Notes on a nanobody against the FAD assembly factor SdhE

The target is the FAD assembly factor SdhE from a Rhodobiaceae bacterium; the sequence used may be one domain of it.

Target sequence: MNKILIRKLIYRSWHRGTKELDMILGNFAESNLHNLNETELNEYLVILDEEDPDLYQWLVNNQNPNKNIDMNIINKIRNFINDNKISYD

Starting nanobody, numbered sequentially along the chain: QVQLVESGGGLVQPGGSLRLSCAASGSGSLLLMIGWYRQAPGEQRESVASMRASGRIEYADSVKGRFTISRDNAKNTVALQMNSLKPEDTAVYYCHAVFLEGLSLADYWGQGTQVTVSS

Modelled complex:
Amino acid sequence: MNKILIRKLIYRSWHRGTKELDMILGNFAESNLHNLNETELNEYLVILDEEDPDLYQWLVNNQNPNKNIDMNIINKIRNFINDNKISYD
Amino acid sequence: QVQLVESGGGLVQPGGSLRLSCAASGSGSLLLMIGWYRQAPGEQRESVASMRASGRIEYADSVKGRFTISRDNAKNTVALQMNSLKPEDTAVYYCHAVFLEGLSLADYWGQGTQVTVSS
Repeated sequence: MNKILIRKLIYRSWHRGTKELDMILGNFAESNLHNLNETELNEYLVILDEEDPDLYQWLVNNQNPNKNIDMNIINKIRNFINDNKISYD
Repeated sequence: QVQLVESGGGLVQPGGSLRLSCAASGSGSLLLMIGWYRQAPGEQRESVASMRASGRIEYADSVKGRFTISRDNAKNTVALQMNSLKPEDTAVYYCHAVFLEGLSLADYWGQGTQVTVSS
């Protein structure tokens, strides 16, 4: 069942080794992975295997990957980031 | 920069209720966690309740079932509903938030609001 994979991916998301990505990906995983189908969960697993500098560029600096990466998950993470930014008064 | 402003503290009798509010304002920083700490005289500051951007909520054991953290309709405001208050809840309550600013995490604290539970 997908529940075991989801638990593993949430754990991996929190334990990458940089505080910033741990907080971004950990929060994304906790709120979003239950809504992903099996194909999307495998896409997320591929994203988690990427290097921290690349992920920072793609997720925080909005640079597009120059390799064959499925943008479906990248866009979901970018949307999560944007949805949690505070507004100006 | 980010500013946190608490309100809602005061004096209440045991068994009473208070609702604390924390308003966050800033320049579009990513909010990753927001919550409440408290500090009684002579004690260390302790976590009371927190809410992650994911929506996950954690409470200190001493307040479970009595306190409820929630976000108001605006994403920038968090509230702490405190019911069945006890003298042991007397403390200064601080809003705390963690943001991603640029490429680094930043912690912010409010000035604190006094909660006093006394007969």

Structures and outcomes here are computed, not measured: each effect reported below rests on how a structure prediction model scores the interface.

The first mutant is S54N, in CDR2. The binder's Ser54 sits against target residues Asn27 and Glu30, with a backbone hydrogen bond to Asn27 and a side-chain hydrogen bond to Glu30. Consider S54N: relative to the incumbent, the predicted affinity for the target is greatly lowered. The model settles on no reliable placement, so there are no new contacts to read. Asparagine is polar too but larger than serine, and the extra size may be what this spot cannot take. The starting design remains the incumbent.

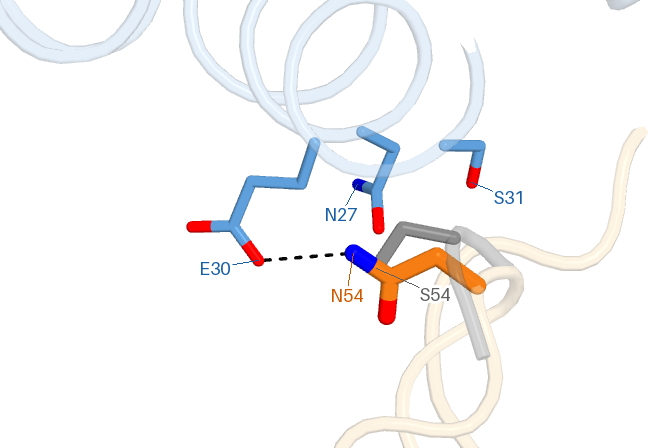
The S54N substitution, with the old side chain in gray, the new one in orange, and target residues Asn27, Glu30 and Ser31 in blue. Throughout, dashed lines are the polar contacts of just the one model drawn; some don't hold up in repeat predictions, and the text doesn't count them.

The next mutant joins two CDR2 substitutions, A53G/S54T. Ala53 lies against the target's Asn27 and gives it a backbone hydrogen bond; Ser54 has the contacts just described. Introduce A53G/S54T and what you get is a large predicted decline in binding, again without a dependable pose. Threonine keeps the hydroxyl but adds bulk, which may hurt; the pair does not show which substitution is responsible. The incumbent stands.

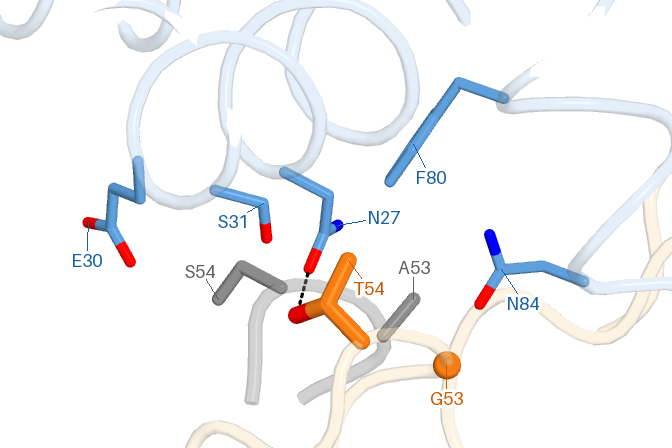
The A53G/S54T substitutions near target residues Asn27, Glu30, Ser31, Phe80 and Asn84.

R52S also falls in CDR2. The binder's Arg52 rests on the target's Trp14 and forms a salt bridge with Glu30. The R52S variant's affinity for the target is predicted to decrease greatly, and the model offers no trustworthy interface. Serine is short and uncharged, so it cannot replace the salt bridge, a likely part of the loss. The incumbent stands.

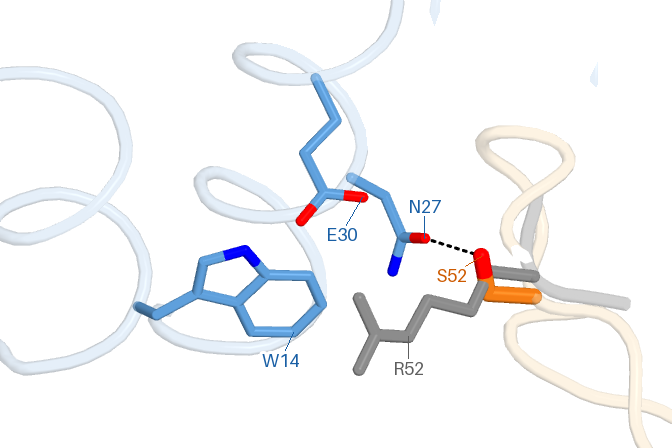
The R52S substitution near target residues Trp14, Asn27 and Glu30.

L31M moves to CDR1. Leu31 pairs backbone to backbone with the target's Asn84, with no notable side-chain contact. L31M seems to enhance predicted affinity, by a plain margin. Met31 keeps the backbone pairing and adds contact with Ile86, while the binder's Met33 loses its contact with Met23. The longer, flexible hydrophobic side chain probably helps by reaching Ile86. L31M is carried forward and becomes the incumbent.

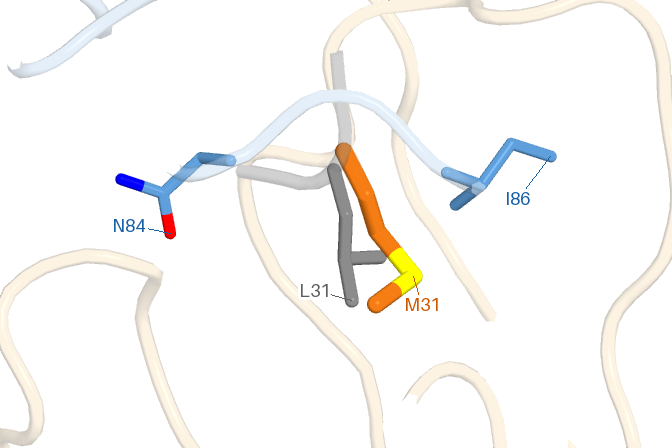
The L31M substitution near target residues Asn84 and Ile86.

G26D is at the start of CDR1, where Gly26 only grazes the target's C-terminal stretch, Ile86 to Asp89. Consider G26D: relative to the incumbent, the predicted affinity is lowered, plainly though not drastically. Asp26 now presses on Ile86. A charged side chain against a hydrophobic one is a poor match, which may explain the drop. The L31M design stays the incumbent.

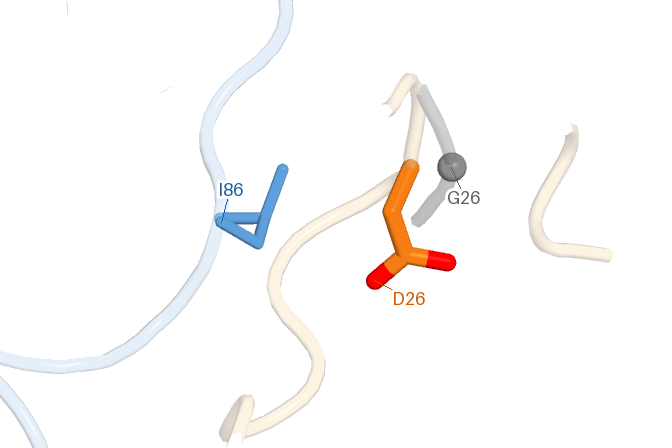
The G26D substitution near target residue Ile86.

S29L is also in CDR1. Ser29 pairs backbone to backbone with the target's Ile86, and its side chain has no listed contact. Introduce S29L and what you get is a plain predicted improvement in binding. Leu29 keeps the same backbone pairing and shows no new side-chain contact, so the contacts do not explain the gain. S29L joins L31M in the new incumbent.

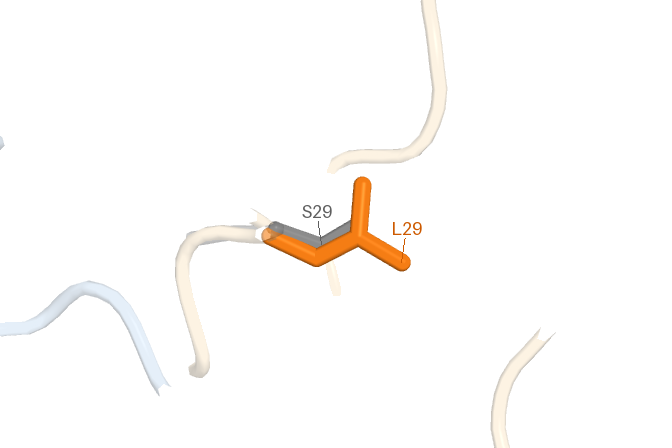
The S29L substitution, with no target residue close enough to be drawn.

S104G is in CDR3, where Ser104 makes only marginal contact with the target's Glu20. The S104G variant's predicted affinity for the target is maintained. Gly104 has the same marginal contact, which suggests the serine side chain contributes little here. The incumbent is unchanged.

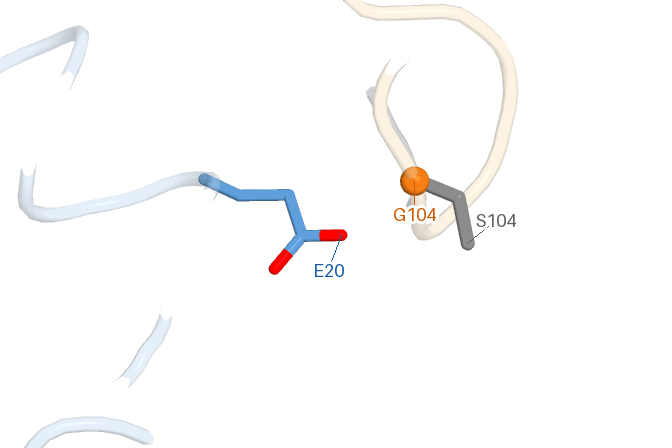
The S104G substitution near target residue Glu20.

S54L/L100Y spans CDR2 and CDR3. Ser54 still has its hydrogen bonds to Asn27 and Glu30, while Leu100 lies against the target's Glu20 and Val60. S54L/L100Y seems to diminish predicted affinity, by a large margin, and no credible pose emerges. Leucine at 54 has no group to hydrogen-bond with Glu30, a plausible cost, but the share owed to Tyr100 is unknown. The incumbent stays.

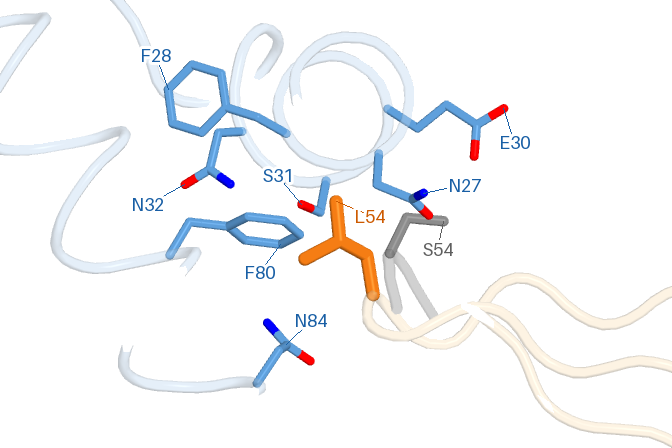
The S54L substitution from the S54L/L100Y mutant, laid onto the earlier design's pose, near target residues Asn27, Glu30, Phe80 and Asn84.

S54V/L105F pairs the same serine with Leu105 of CDR3, which sits among the target's Lys19, Glu20 and Met23 and gives Glu20 a backbone hydrogen bond. Consider S54V/L105F: relative to the incumbent, the predicted affinity is greatly lowered, with no pose worth reading. Valine, like leucine, lacks the hydroxyl that meets Glu30. Whether the larger, aromatic Phe105 also does harm cannot be separated. The incumbent stays.

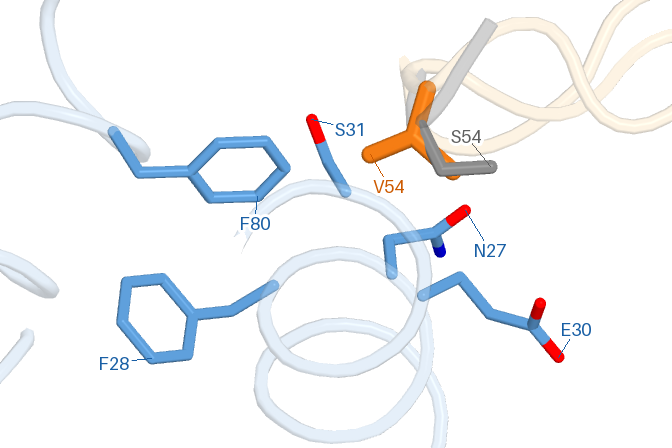
The S54V substitution from the S54V/L105F mutant, near target residues Asn27, Glu30 and Phe80.

M31L/M33E returns to CDR1. Met31 pairs with Asn84 through its backbone and touches Ile86 with its side chain; Met33 only skims the target's Met23. Introduce M31L/M33E and what you get is no predicted shift in binding. Leu31 keeps both contacts and Glu33 still only skims Met23. Position 33 probably lies too far out for even a new charge to matter much. The incumbent is unchanged.

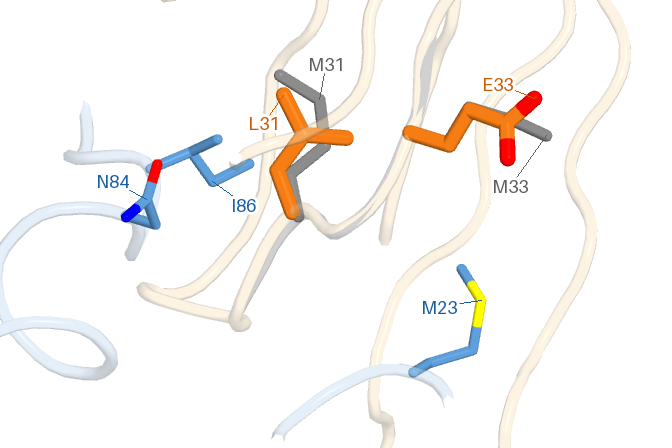
The M31L/M33E substitutions near target residues Met23, Asn84 and Ile86.

S104A/L105G changes neighbors in CDR3. Ser104 is marginal to Glu20, while Leu105 lies against Lys19, Glu20 and Met23. The S104A/L105G variant's predicted affinity decreases greatly, and its placement is unreliable. S104G was neutral on its own, so the loss of the leucine side chain is the likelier cause, though this pair does not prove it. The incumbent stays.

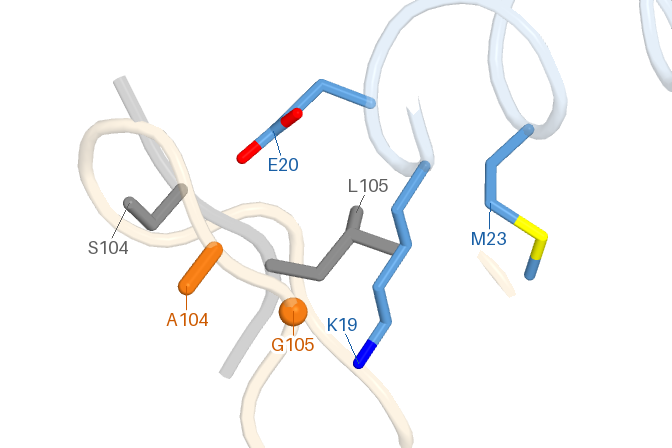
The S104A/L105G substitutions near target residues Lys19, Glu20 and Met23.

G102I is also in CDR3, where Gly102 gives the target's Tyr56 a backbone hydrogen bond. G102I seems to diminish predicted affinity, by a plain margin. Ile102 only brushes Tyr56, and the hydrogen bond is gone. The bulky side chain may keep the backbone from its former position. The incumbent stays.

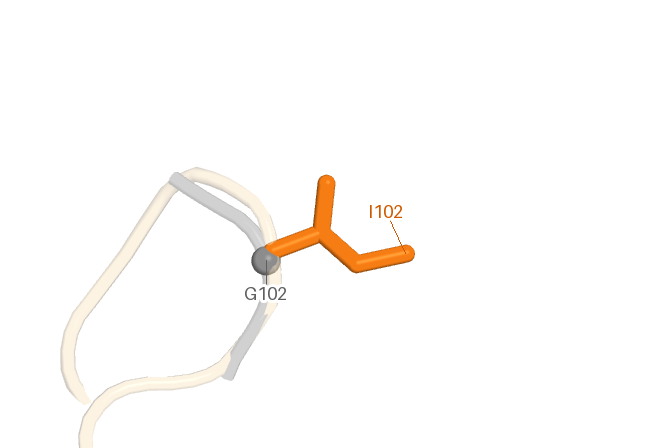
The G102I substitution, with no target residue close enough to be drawn.

L30Y/G102T joins CDR1 to CDR3. Leu30 sits against the target's Ile81 and Asn84; Gly102 has its backbone hydrogen bond to Tyr56. Consider L30Y/G102T: relative to the incumbent, the predicted affinity is greatly lowered. Yet Tyr30 touches Ile81, Asn82, Asn84 and Lys85, and Thr102 keeps the hydrogen bond. Leu100 gains Ile24, and Leu103 gains a backbone hydrogen bond to Tyr56. Against that, Gly28 loses its backbone pairing with Ile86, Met31 its contact with Ile86, and Ala53 its contact with Asn84. The larger tyrosine may disturb its neighbors, but the pair leaves this open. The incumbent stays.

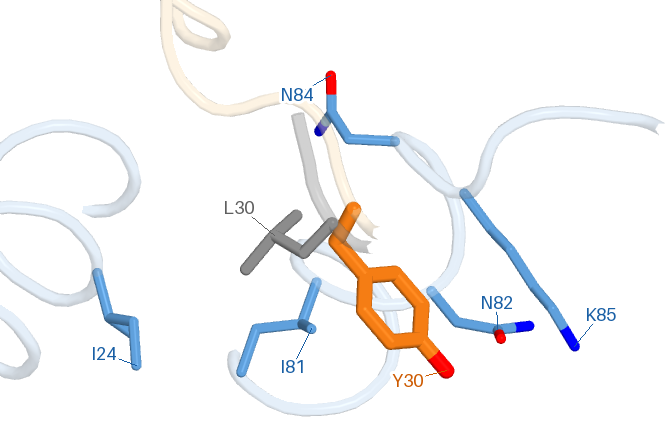
The L30Y substitution from the L30Y/G102T mutant, near target residues Ile24, Ile81, Asn82, Asn84 and Lys85.

L103R places a positive charge in CDR3, where Leu103 rests on the target's Tyr56. Introduce L103R and what you get is no predicted shift in binding. Arg103 still rests on Tyr56; Leu30 gains contact with Ile24, while Leu105 loses its backbone hydrogen bond to Glu20. Arginine's long side chain can probably stand in for leucine against the tyrosine. The incumbent is unchanged.

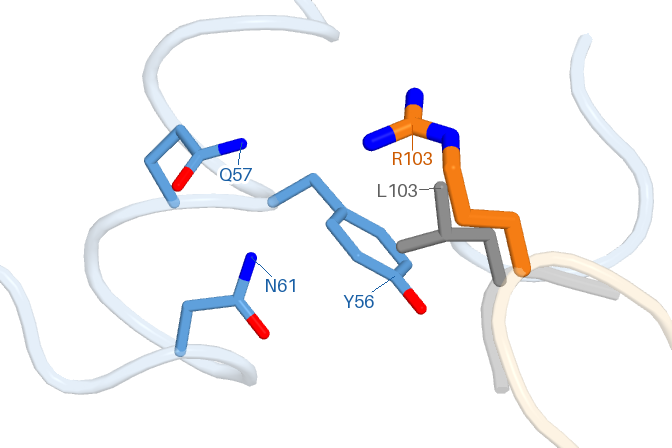
The L103R substitution near target residues Tyr56, Gln57 and Asn61.

G26Y/L29N changes two CDR1 positions. Gly26 lightly touches Ile86 and Tyr88, and Leu29 pairs with Ile86 through its backbone. The G26Y/L29N variant's predicted affinity decreases greatly, and the model finds no convincing pose. Tyrosine is far bulkier than glycine and may crowd this edge, but the two substitutions cannot be told apart. The incumbent stays.

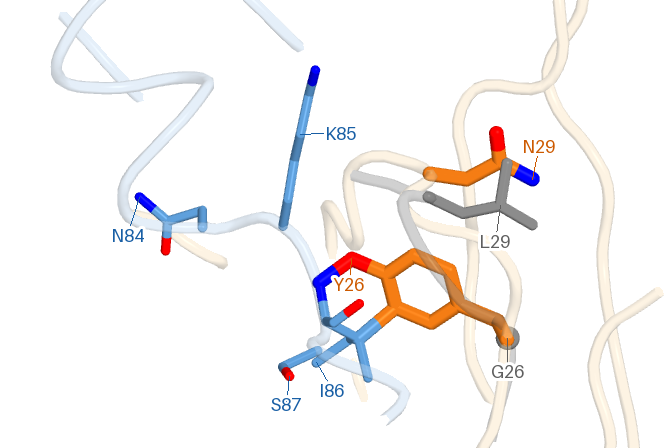
The G26Y/L29N substitutions near target residues Asn84, Lys85, Ile86 and Ser87.

S54A tests position 54 alone. Ser54 still has its backbone hydrogen bond to Asn27 and its side-chain hydrogen bond to Glu30. S54A seems to diminish predicted affinity, by a large margin. Ala54 keeps everything at Asn27 but loses all contact with Glu30. As only the hydroxyl is removed, its bond to Glu30 is probably what matters. The incumbent stays.

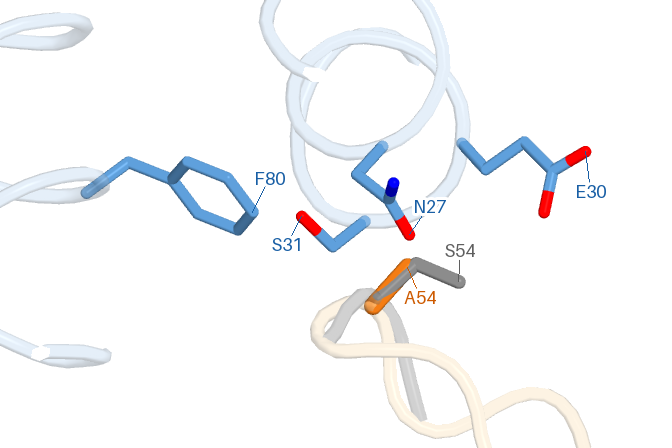
The S54A substitution near target residues Asn27, Glu30, Ser31 and Phe80.

L30F/L100D again pairs CDR1 with CDR3. Leu30 touches Ile81 and Asn84, and Leu100 touches Glu20 and Val60. Consider L30F/L100D: relative to the incumbent, the predicted affinity is greatly lowered, with no pose to trust. Asp100 would put a negative charge near the target's Glu20, a likely penalty, though Phe30 may share the blame. The incumbent stays.

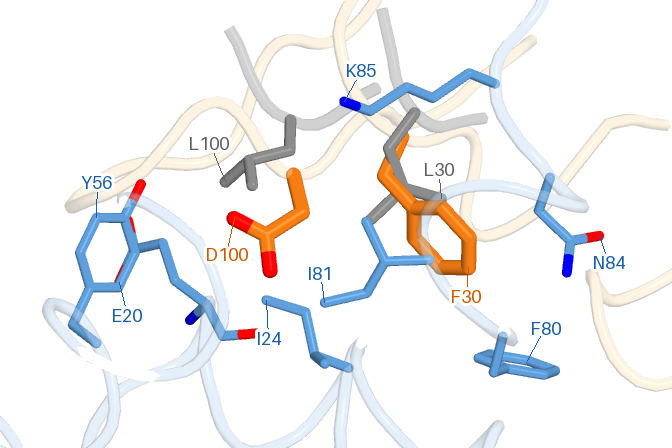
The L30F/L100D substitutions, laid onto the earlier design's pose, near target residues Glu20, Ile24, Tyr56, Ile81 and Asn84.

L103I is a milder change at the CDR3 residue that rests on Tyr56. Introduce L103I and what you get is no predicted shift in binding. Ile103 still touches Tyr56, as expected of a hydrophobic side chain of similar size. The incumbent is unchanged.

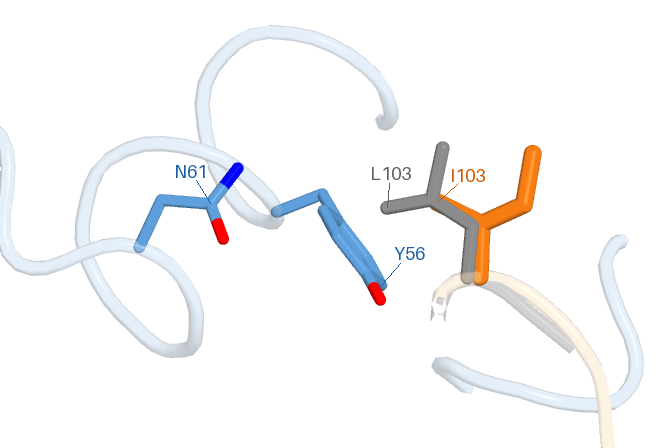
The L103I substitution near target residues Tyr56 and Asn61.

A53L/S104R combines CDR2 and CDR3. Ala53 touches Asn27 and Asn84 and gives Asn27 a backbone hydrogen bond; Ser104 is marginal to Glu20. The A53L/S104R variant's predicted affinity increases by a plain margin. Leu53 keeps its earlier contacts and adds Phe80, while Arg104 stays peripheral, near Glu20 and Tyr56. Leu32 gains a backbone hydrogen bond to Asn27, Leu103 gains one to Tyr56, and Arg56 comes against Glu30. In exchange, Met31 loses its pairing with Asn84, Arg52 its salt bridge with Glu30, and Leu100 its contact with Glu20. Hydrophobic contact between Leu53 and Phe80 is a likely contributor, but the pair leaves Arg104's share unknown. Both substitutions are carried forward.

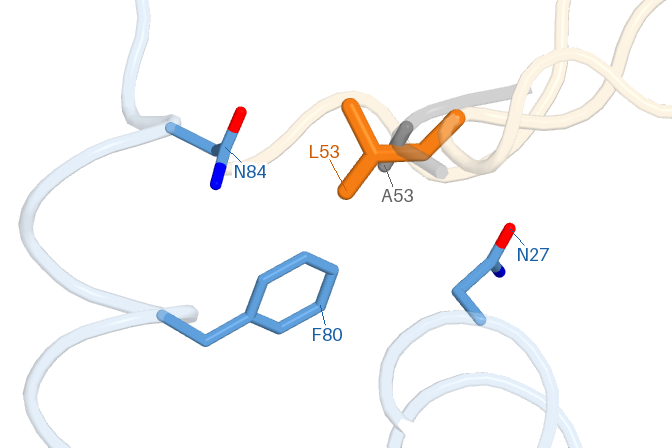
The A53L substitution from the A53L/S104R mutant, near target residues Asn27, Phe80 and Asn84.

The overall best is this last incumbent, which carries S29L, L31M, A53L and S104R and is predicted to bind far better than the start.

Final sequence: QVQLVESGGGLVQPGGSLRLSCAASGSGLLMLMIGWYRQAPGEQRESVASMRLSGRIEYADSVKGRFTISRDNAKNTVALQMNSLKPEDTAVYYCHAVFLEGLRLADYWGQGTQVTVSS

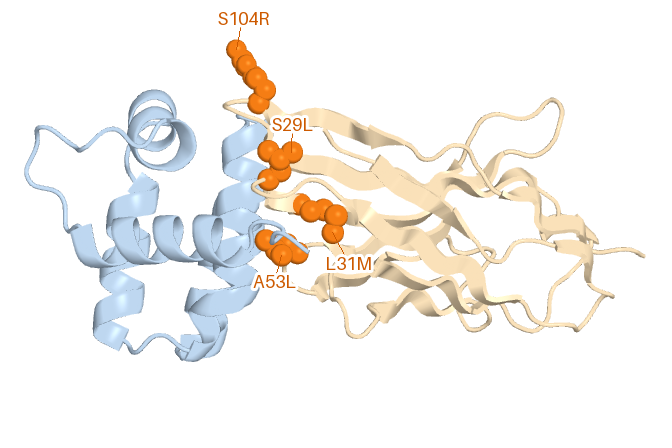
The whole final complex, with the target in pale blue, the binder in pale orange, and the side chains that differ from the start as orange spheres.

What the predictions favor for this target begins with its Glu30 and Asn27. Position 54 wants serine: alanine and asparagine each fail alone, and threonine, leucine and valine fail in company. A small residue with a hydroxyl seems needed, without added bulk. Glu30 also calls for positive charge nearby. Replacing Arg52 with serine is costly, although in the final model Arg56 holds the salt bridge while Arg52 rests on Trp14. Beside them, position 53 appears to welcome a leucine that reaches Phe80, a lesson still tied to S104R.

Along CDR1, the predictions favor hydrophobic side chains at 29, 30 and 31, near Ile81, Asn84 and Ile86. Methionine improves on leucine at 31 in one background, yet leucine does as well later, alongside M33E. Glycine is best kept at 26, where aspartate hurts and tyrosine fails together with L29N. Aromatic residues at 30 appear only in failing pairs, so they are a risk rather than a proven fault.

In CDR3, leucine at 105 suits the patch of Lys19, Glu20 and Met23, and both replacements fail, though each has a partner. Leucine at 100 carries the same caution. Glycine at 102 is worth keeping, since isoleucine costs affinity in the model. Position 103 is forgiving, accepting leucine, isoleucine or arginine against Tyr56, and position 104 tolerates glycine. Such forgiving positions are the safer places to vary; Ser54 is the one to leave alone.